The surface this nanobody covers belongs to a YCII-related domain-containing protein from Phycisphaerae, of which the sequence here may be one domain. The patch consists of helical segments and a neighbouring strand, with hydrophobic side chains lying among charged ones.

Target: MPQFICFLEPSRPDLPENPSASETSAIDAHFAYYQKLLDKGSLHLAGRTHEPPYVGIMIYEAPTKEDAISIAAQDPAITKGVLKARVQVFQTALKQGD

Starting nanobody: QVQLVESGGRLVQTGGSLRLSCAASGDTFSDYAMGWFRQAPGKEREFVAAIESNGSLEYYADSVAGRFTISRDNAKNTVALQMNSLKPEDTAIYYCAAGRSIVNIHRADYWGQGTQVTVSS

In silico complex, binder last:
Amino acid sequence: MPQFICFLEPSRPDLPENPSASETSAIDAHFAYYQKLLDKGSLHLAGRTHEPPYVGIMIYEAPTKEDAISIAAQDPAITKGVLKARVQVFQTALKQGD
Amino acid sequence: QVQLVESGGRLVQTGGSLRLSCAASGDTFSDYAMGWFRQAPGKEREFVAAIESNGSLEYYADSVAGRFTISRDNAKNTVALQMNSLKPEDTAIYYCAAGRSIVNIHRADYWGQGTQVTVSS
Repeated sequence: MPQFICFLEPSRPDLPENPSASETSAIDAHFAYYQKLLDKGSLHLAGRTHEPPYVGIMIYEAPTKEDAISIAAQDPAITKGVLKARVQVFQTALKQGD
Repeated sequence: QVQLVESGGRLVQTGGSLRLSCAASGDTFSDYAMGWFRQAPGKEREFVAAIESNGSLEYYADSVAGRFTISRDNAKNTVALQMNSLKPEDTAIYYCAAGRSIVNIHRADYWGQGTQVTVSS
């Protein structure tokens, strides 16, 4: 199954340090959304930086790039405009032992 | 209900840059995903780039990824396409489109009249 990387960044620079209540709620929903993808086995890895520049990544599989875009489009943080995303084809080259 | 007018198309040299703009008038621009398509003479119209209504997700055709950037300004009801490192194969009429979602932008409800981009060798 093809792999994709979704790069995420805050829609405003101060968000990770000073989120509003509505932004916090959207980020909580975003985490829950990707937890479901992890449980289904389509999400391989998710993480983020904890200092500027703030960037998050999601590595996941989908049948096509269009499907990968659809997965990102349904992320609550994207639909509410709290995070911005771009999606690229990804190939794992090296990974620590299985 | 939504009218789209492209501008900025012109003749440029290979390796050059060009910025296209699409102005929307009518109903709620901020509810629409926006896209750019292009059509060269004798060819089918092809997808170039799209951006969600809130600007939070961008999608590019493989042929333009890394060279073109789509953006939108919901306060001004505009969408833009910044085109860098232009090639002769980018020569086409470029169309702005508005639809319900980024994933279905090829089925957009509204289309502009087009603006001609010509890239000389």

Residues are numbered sequentially along each chain, without an antibody numbering scheme. All structures and effects on binding are computed, reflecting how a prediction judges the interface, and none is measured. Each design makes replacements in the baseline, the best design so far, beginning with the starting nanobody.

## Design 1: CDR2 and CDR3

The replacements are L57G, E58Q, Y59R and V103I. The binder's Leu57 rests on target Ala72, Ala73 and Ala85, Glu58 grazes Ala85, Tyr59 lies against Lys65 and Ile69, and Val103 meets Ile69 and Ser70.

The result is a far poorer predicted binder, with no reliable placement on the target. Losing the leucine side chain and putting arginine near a lysine could both hurt, but their effects cannot be separated.

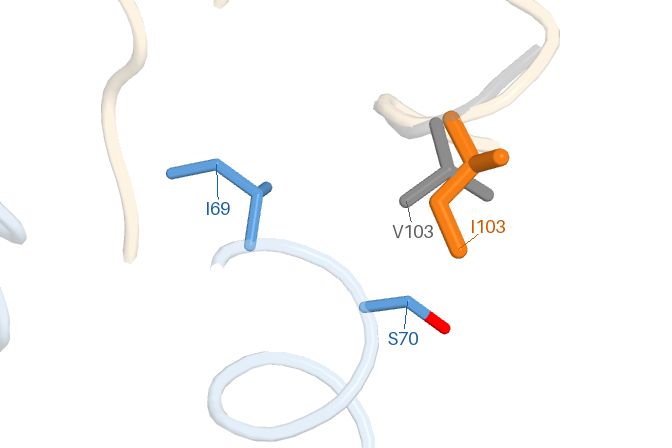
V103I near target Ile69 and Ser70, with the variant laid onto the earlier pose, the old side chain gray, the new one orange and target residues blue. Each close-up shows one of several predicted models, with close polar atoms joined by dashes; the text goes by what most predictions agree on, which may be fewer bonds.

## Design 2: positions 31 and 56

D31K changes a CDR1 residue with no steady target contact. S56A changes a CDR2 serine that sits against target Ile78 and forms a backbone hydrogen bond with Ala85.

The modelled interface improves, and this becomes the baseline. Ala56 keeps the serine's contacts, while Lys31 also stays clear of the target. A methyl group may suit Ile78, or the charge reversal may act indirectly, so neither replacement can take the credit alone.

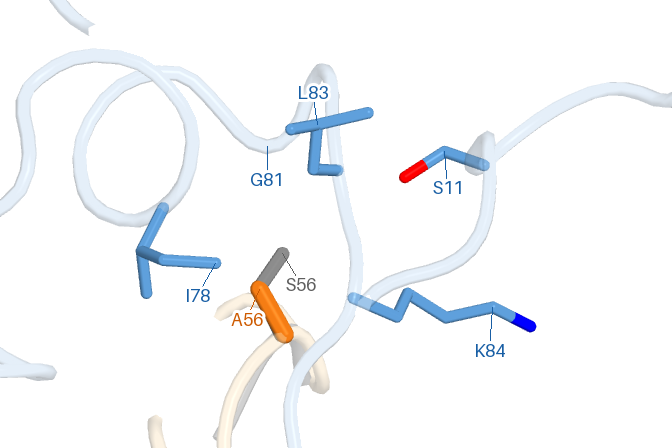
S56A beside target Ile78, Gly81 and Lys84.

## Design 3: position 58

E58I replaces a CDR2 glutamate that only brushes target Ile69, Ala85 and Arg86.

Predicted binding is essentially unchanged, and the baseline stays. Ile58 forms backbone hydrogen bonds with Ala85 and Val87, pairing with the target strand. Isoleucine favors an extended backbone, which may encourage this pairing, though it brings no clear gain here.

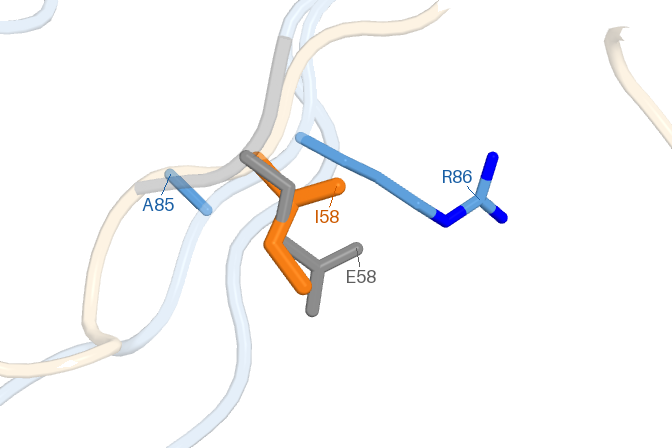
E58I next to target Ala85 and Arg86.

## Design 4: position 57

L57V shortens the CDR2 side chain that nestles against target Ala72, Ala73 and Ala85.

This is expected to reduce affinity sharply, and the binder no longer has a dependable pose. Valine is still hydrophobic, but it branches closer to the backbone and probably cannot reach across these small alanines. Since nothing else changes, the loss belongs to position 57.

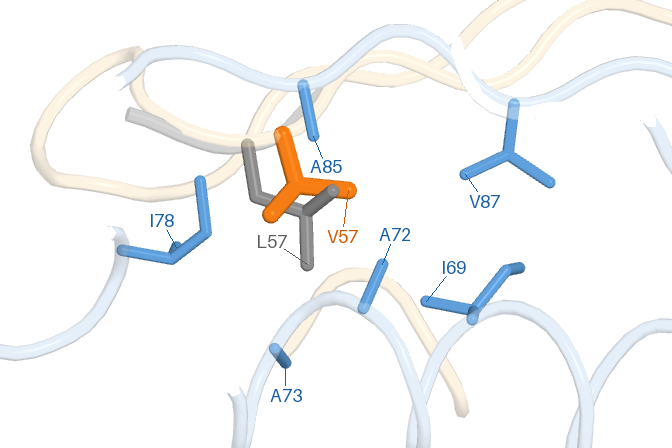
L57V among target Ile69, Ala72, Ala73 and Ala85.

## Design 5: position 58

E58A trims the glutamate that lightly touches target Ile69, Ala85 and Arg86.

The modelled interface deteriorates. Yet Ala58 hydrogen-bonds through its backbone to Ala85 and Val87, and both it and the binder's Tyr60 now lean on Arg86. These contacts do not explain the decline, and Glu58 stays for now.

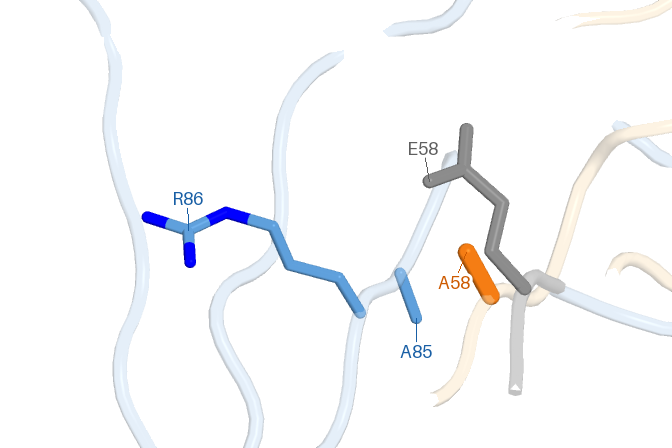
E58A alongside target Ala85 and Arg86.

## Design 6: position 99

G99S gives a side chain to a CDR3 glycine that has no lasting contact with the target.

This design is a better predicted binder and takes over as the baseline. Ser99 makes no steady contact either. Serine allows fewer backbone conformations than glycine and may steady the loop, but that is only an inference.

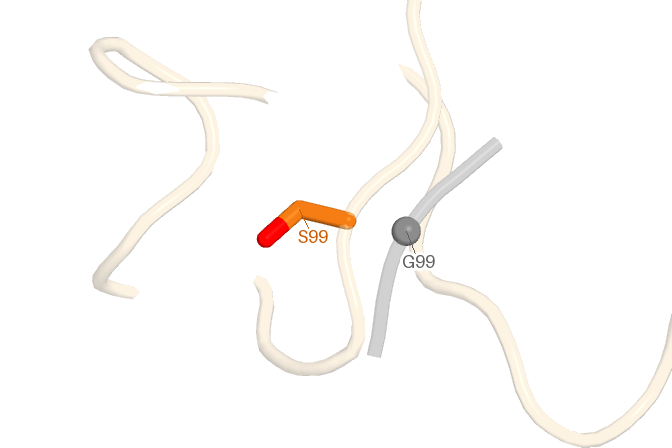
G99S, with no target residue close enough to be drawn.

## Design 7: CDR2 and CDR3

E52N, E58I, N104K and H106E come together. In CDR2, Glu52 skims target Ala73, and Glu58 has a backbone hydrogen bond to Ala85 in this baseline. In CDR3, Asn104 has no steady contact and His106 just reaches target Glu66.

The combination is expected to enhance affinity, so it is carried forward whole. Ile58 pairs with both Ala85 and Val87, Asn52 brushes Ile78, and Lys104 and Glu106 make no steady contact. The binder's framework Asp62 loses its salt bridge to Lys65. Removing a charge near hydrophobic residues may help, as may longer strand pairing, although E58I alone made no clear difference earlier.

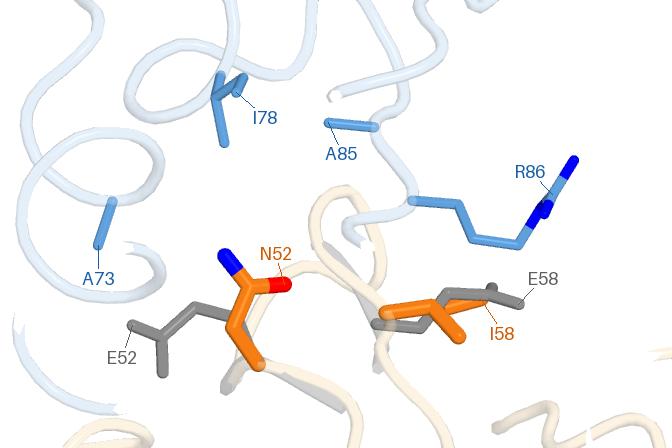
E58I and E52N with target Ala73, Ile78, Ala85 and Arg86.

## Design 8: CDR2

The replacements are N54S, L57N, I58V and Y59F. Asn54 hydrogen-bonds to the backbone of target Ile78 and Thr79, Leu57 covers the alanine patch, and Ile58 pairs with the strand. Tyr59 now lies on Val87 as well as Lys65 and Ile69.

The modelled interface deteriorates badly, leaving no trustworthy pose. A polar asparagine on the alanine patch is a likely cause, given design 4, but the other replacements may contribute.

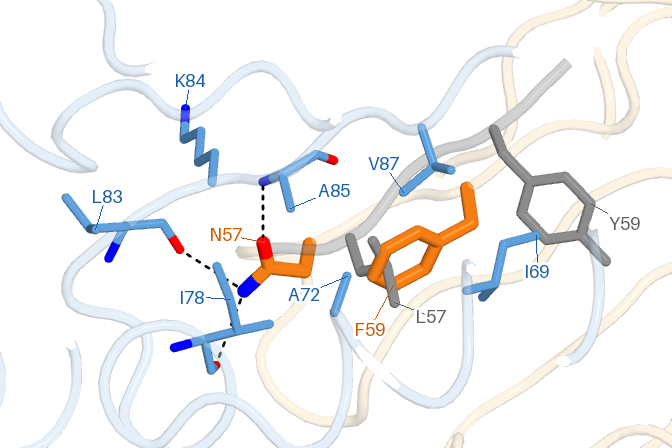
L57N and Y59F near target Ile69, Ala72, Ala85 and Val87.

## Design 9: position 58

I58P replaces the isoleucine whose backbone bonds to target Ala85 and Val87.

A large drop in affinity is predicted. Pro58 only grazes Ala85, the binder's Ala56 comes off Ile78, and its Tyr60 leaves Arg86, a contact present in the baseline. The Asp62 salt bridge to Lys65 returns without rescuing the design. Proline has no backbone NH to donate and fits strands poorly, which probably breaks the pairing and displaces its neighbours.

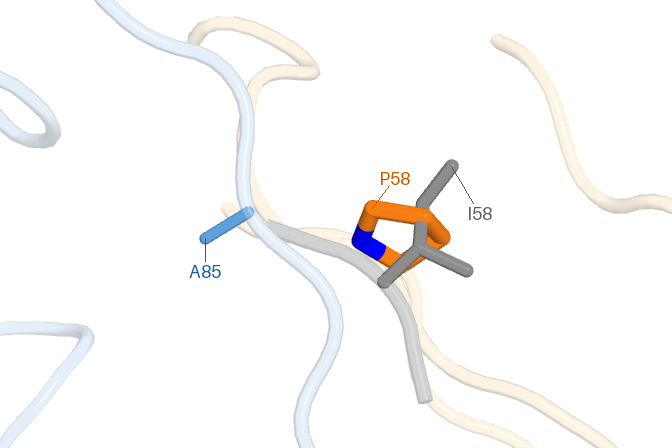
I58P beside target Ala85.

## Design 10: CDR2

N54H, A56L, I58V and Y59L are combined. Asn54 bonds to the backbone of target Ile78 and Thr79, Ala56 touches Ile78 and pairs with Ala85, Ile58 continues that pairing, and Tyr59 covers Lys65, Ile69 and Val87.

This is a much poorer predicted binder, and its position on the target is uncertain. Leu57 is intact, so keeping it is not enough. Altering several of its neighbours at once may disturb the fit of the whole loop.

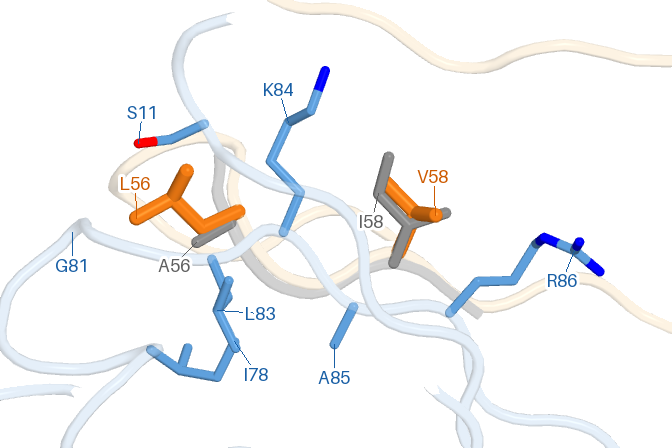
A56L and I58V near target Ile78, Lys84, Ala85 and Arg86.

## Design 11: position 59

Y59I removes the aromatic ring that spans target Lys65, Ile69 and Val87.

The replacement is expected to reduce affinity, and the baseline holds. Ile59 reaches only Ile69, and the binder's Ile58 loses its backbone bond to Val87. Tyrosine's length and flat face probably let it bridge helix and strand, which also supports the pairing next door.

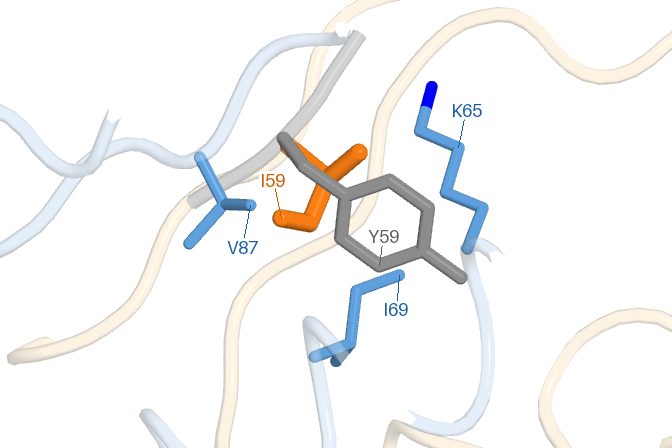
Y59I with target Lys65, Ile69 and Val87.

## Design 12: positions 56 and 57

A56T and L57F enlarge adjacent side chains. Ala56 contacts target Ile78 and the Ala85 backbone, while Leu57 sits on Ala72, Ala73 and Ala85.

The modelled interface deteriorates, though a pose survives. Thr56 keeps the Ala85 bond and hydrogen-bonds to the Ile78 backbone, and Phe57 contacts Ile69, Ala72, Ala73 and Val87. Elsewhere, the binder's Tyr59 reaches target Phe4, Tyr60 pairs with Val87, and Glu106 forms a salt bridge with Lys65, but Asn54 loses its bonds to Ile78 and Thr79. The added bulk seems to shift the binder into a less favorable fit.

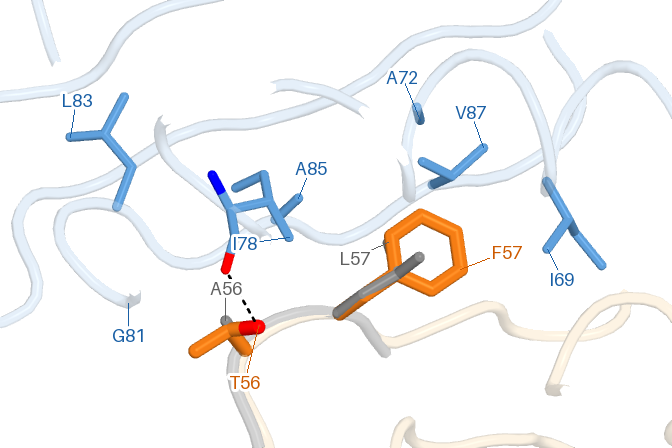
L57F and A56T among target Ile69, Ala72, Ile78 and Val87.

## Design 13: position 103

V103Y puts an aromatic ring in place of the CDR3 valine, which in this baseline rests on target Ser70.

Predicted binding falls steeply. Tyr103 spreads over Glu66, Ile69 and Ser70, and the binder's Arg107 gains a salt bridge to Glu66. The contacts alone do not account for the loss, though the ring may be too large to sit against the helix without straining the loop.

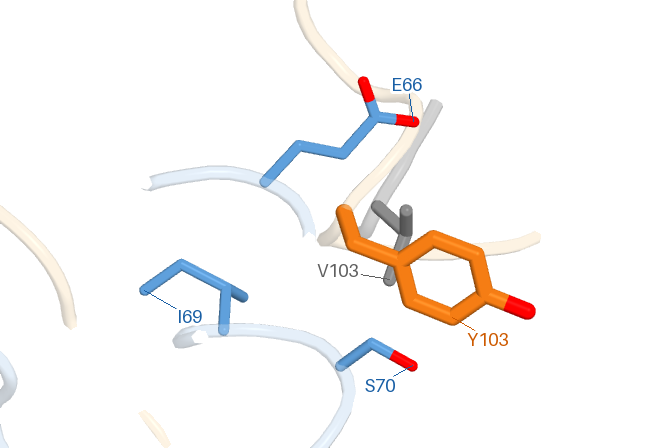
V103Y against target Glu66, Ile69 and Ser70.

## Design 14: CDR2 and CDR3

L57P, I58L, Y59L and V103L change the residues that respectively cover the target's alanine patch, pair with its strand, span Lys65, Ile69 and Val87, and touch Ser70.

The design is a far poorer predicted binder, with no settled pose. All the new residues are nonpolar, so that property alone does not suffice. Proline at 57 and the missing ring at 59 are plausible causes, though neither is isolated here.

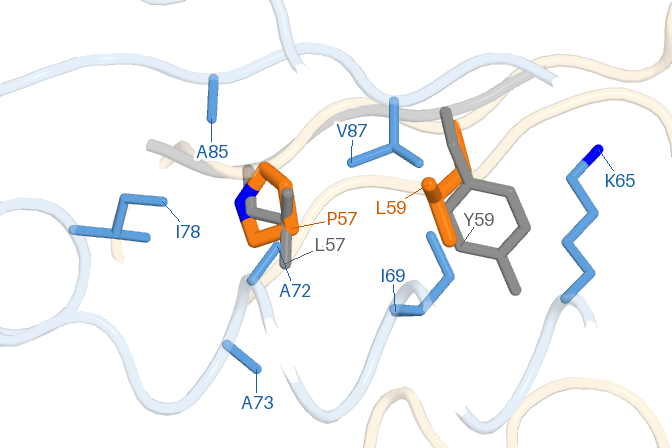
L57P and Y59L near target Lys65, Ile69, Ala72 and Ala85, with the variant laid onto the earlier pose.

## Design 15: positions 56 and 57

A56D and L57S introduce polar side chains. Ala56 lies on target Ile78 and bonds to the Ala85 backbone, and Leu57 covers the alanines.

The pair is expected to reduce affinity greatly, and no credible pose emerges. Serine probably leaves the alanine patch uncovered, while aspartate may bring a poorly solvated charge beside Ile78.

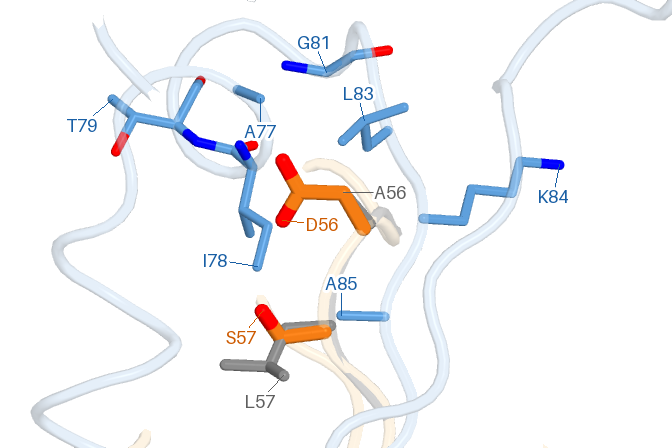
L57S and A56D near target Ile78, Lys84 and Ala85, with the variant laid onto the earlier pose.

## Design 16: positions 58 and 59

I58K and Y59H replace the isoleucine paired with target Ala85 and Val87 and the tyrosine lying across Lys65, Ile69 and Val87.

The result is a poorer predicted binder and is set aside. Lys58 preserves the backbone pairing, but His59 touches only Ile69. The resemblance to design 11 points to the shorter side chain at 59, although the lysine may share the blame.

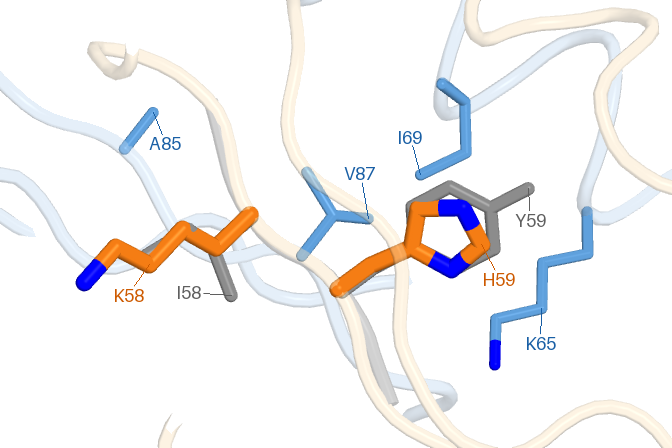
I58K and Y59H with target Lys65, Ile69, Ala85 and Val87.

## Design 17: position 56

A56F enlarges the alanine that touches target Ile78 and bonds to the Ala85 backbone.

The modelled interface is about as good as before, so Ala56 stays. Phe56 keeps the backbone bond but trades Ile78 for Ser11, Gly81 and Lys84. As in design 12, the binder's Tyr59 gains Phe4, Tyr60 pairs with Val87, Glu106 bridges to Lys65, and Asn54 loses its bonds to Ile78 and Thr79. Gains and losses appear to cancel.

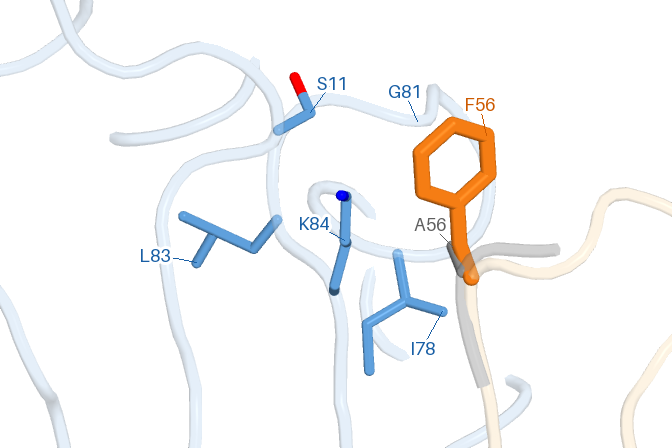
A56F among target Ser11, Ile78, Gly81 and Lys84.

## What this target wants

The best design overall is design 7, carrying D31K, E52N, S56A, E58I, G99S, N104K and H106E. It is a far better predicted binder than the starting nanobody, although confidence in its modelled interface is only moderate.

Final nanobody: QVQLVESGGRLVQTGGSLRLSCAASGDTFSKYAMGWFRQAPGKEREFVAAINSNGALIYYADSVAGRFTISRDNAKNTVALQMNSLKPEDTAIYYCAASRSIVKIERADYWGQGTQVTVSS

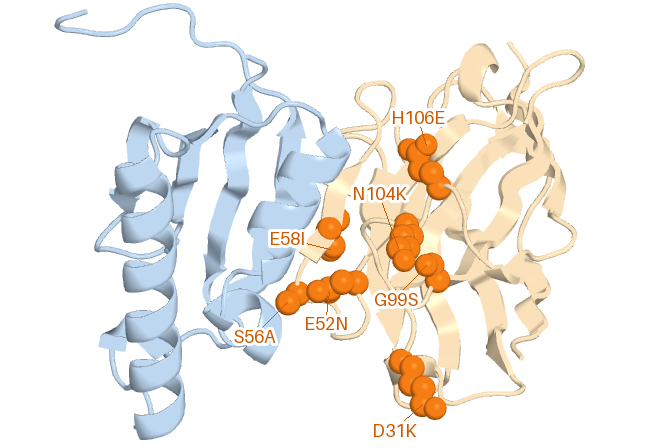
The whole final complex, with the target pale blue, the binder pale orange and side chains that differ from the start as orange spheres.

The predictions favor a binder whose CDR2 runs along the target strand while laying side chains on the adjacent helix. Leucine is preferred at 57, over target Ala72, Ala73 and Ala85, and every design that replaces it fares worse. Tyrosine is preferred at 59, where it spans Lys65, Ile69 and Val87. Position 58 needs a backbone able to pair with Ala85 and Val87, and isoleucine serves well.

Around this core, alanine suits position 56 beside target Ile78, with phenylalanine tolerated. Asn54 bonds to the backbone of Ile78 and Thr79, though its own importance is never isolated, and framework Tyr60 rests on Arg86 and makes a backbone hydrogen bond to Lys65. In CDR3, the models favor the compact valine at 103 against Ser70, and serine at 99 away from the target.

The computed results argue against short or polar residues at 57, proline or alanine at 58, shorter side chains at 59 and tyrosine at 103. They also warn against choosing a replacement simply because it adds contacts, since several designs gain them while predicted binding declines.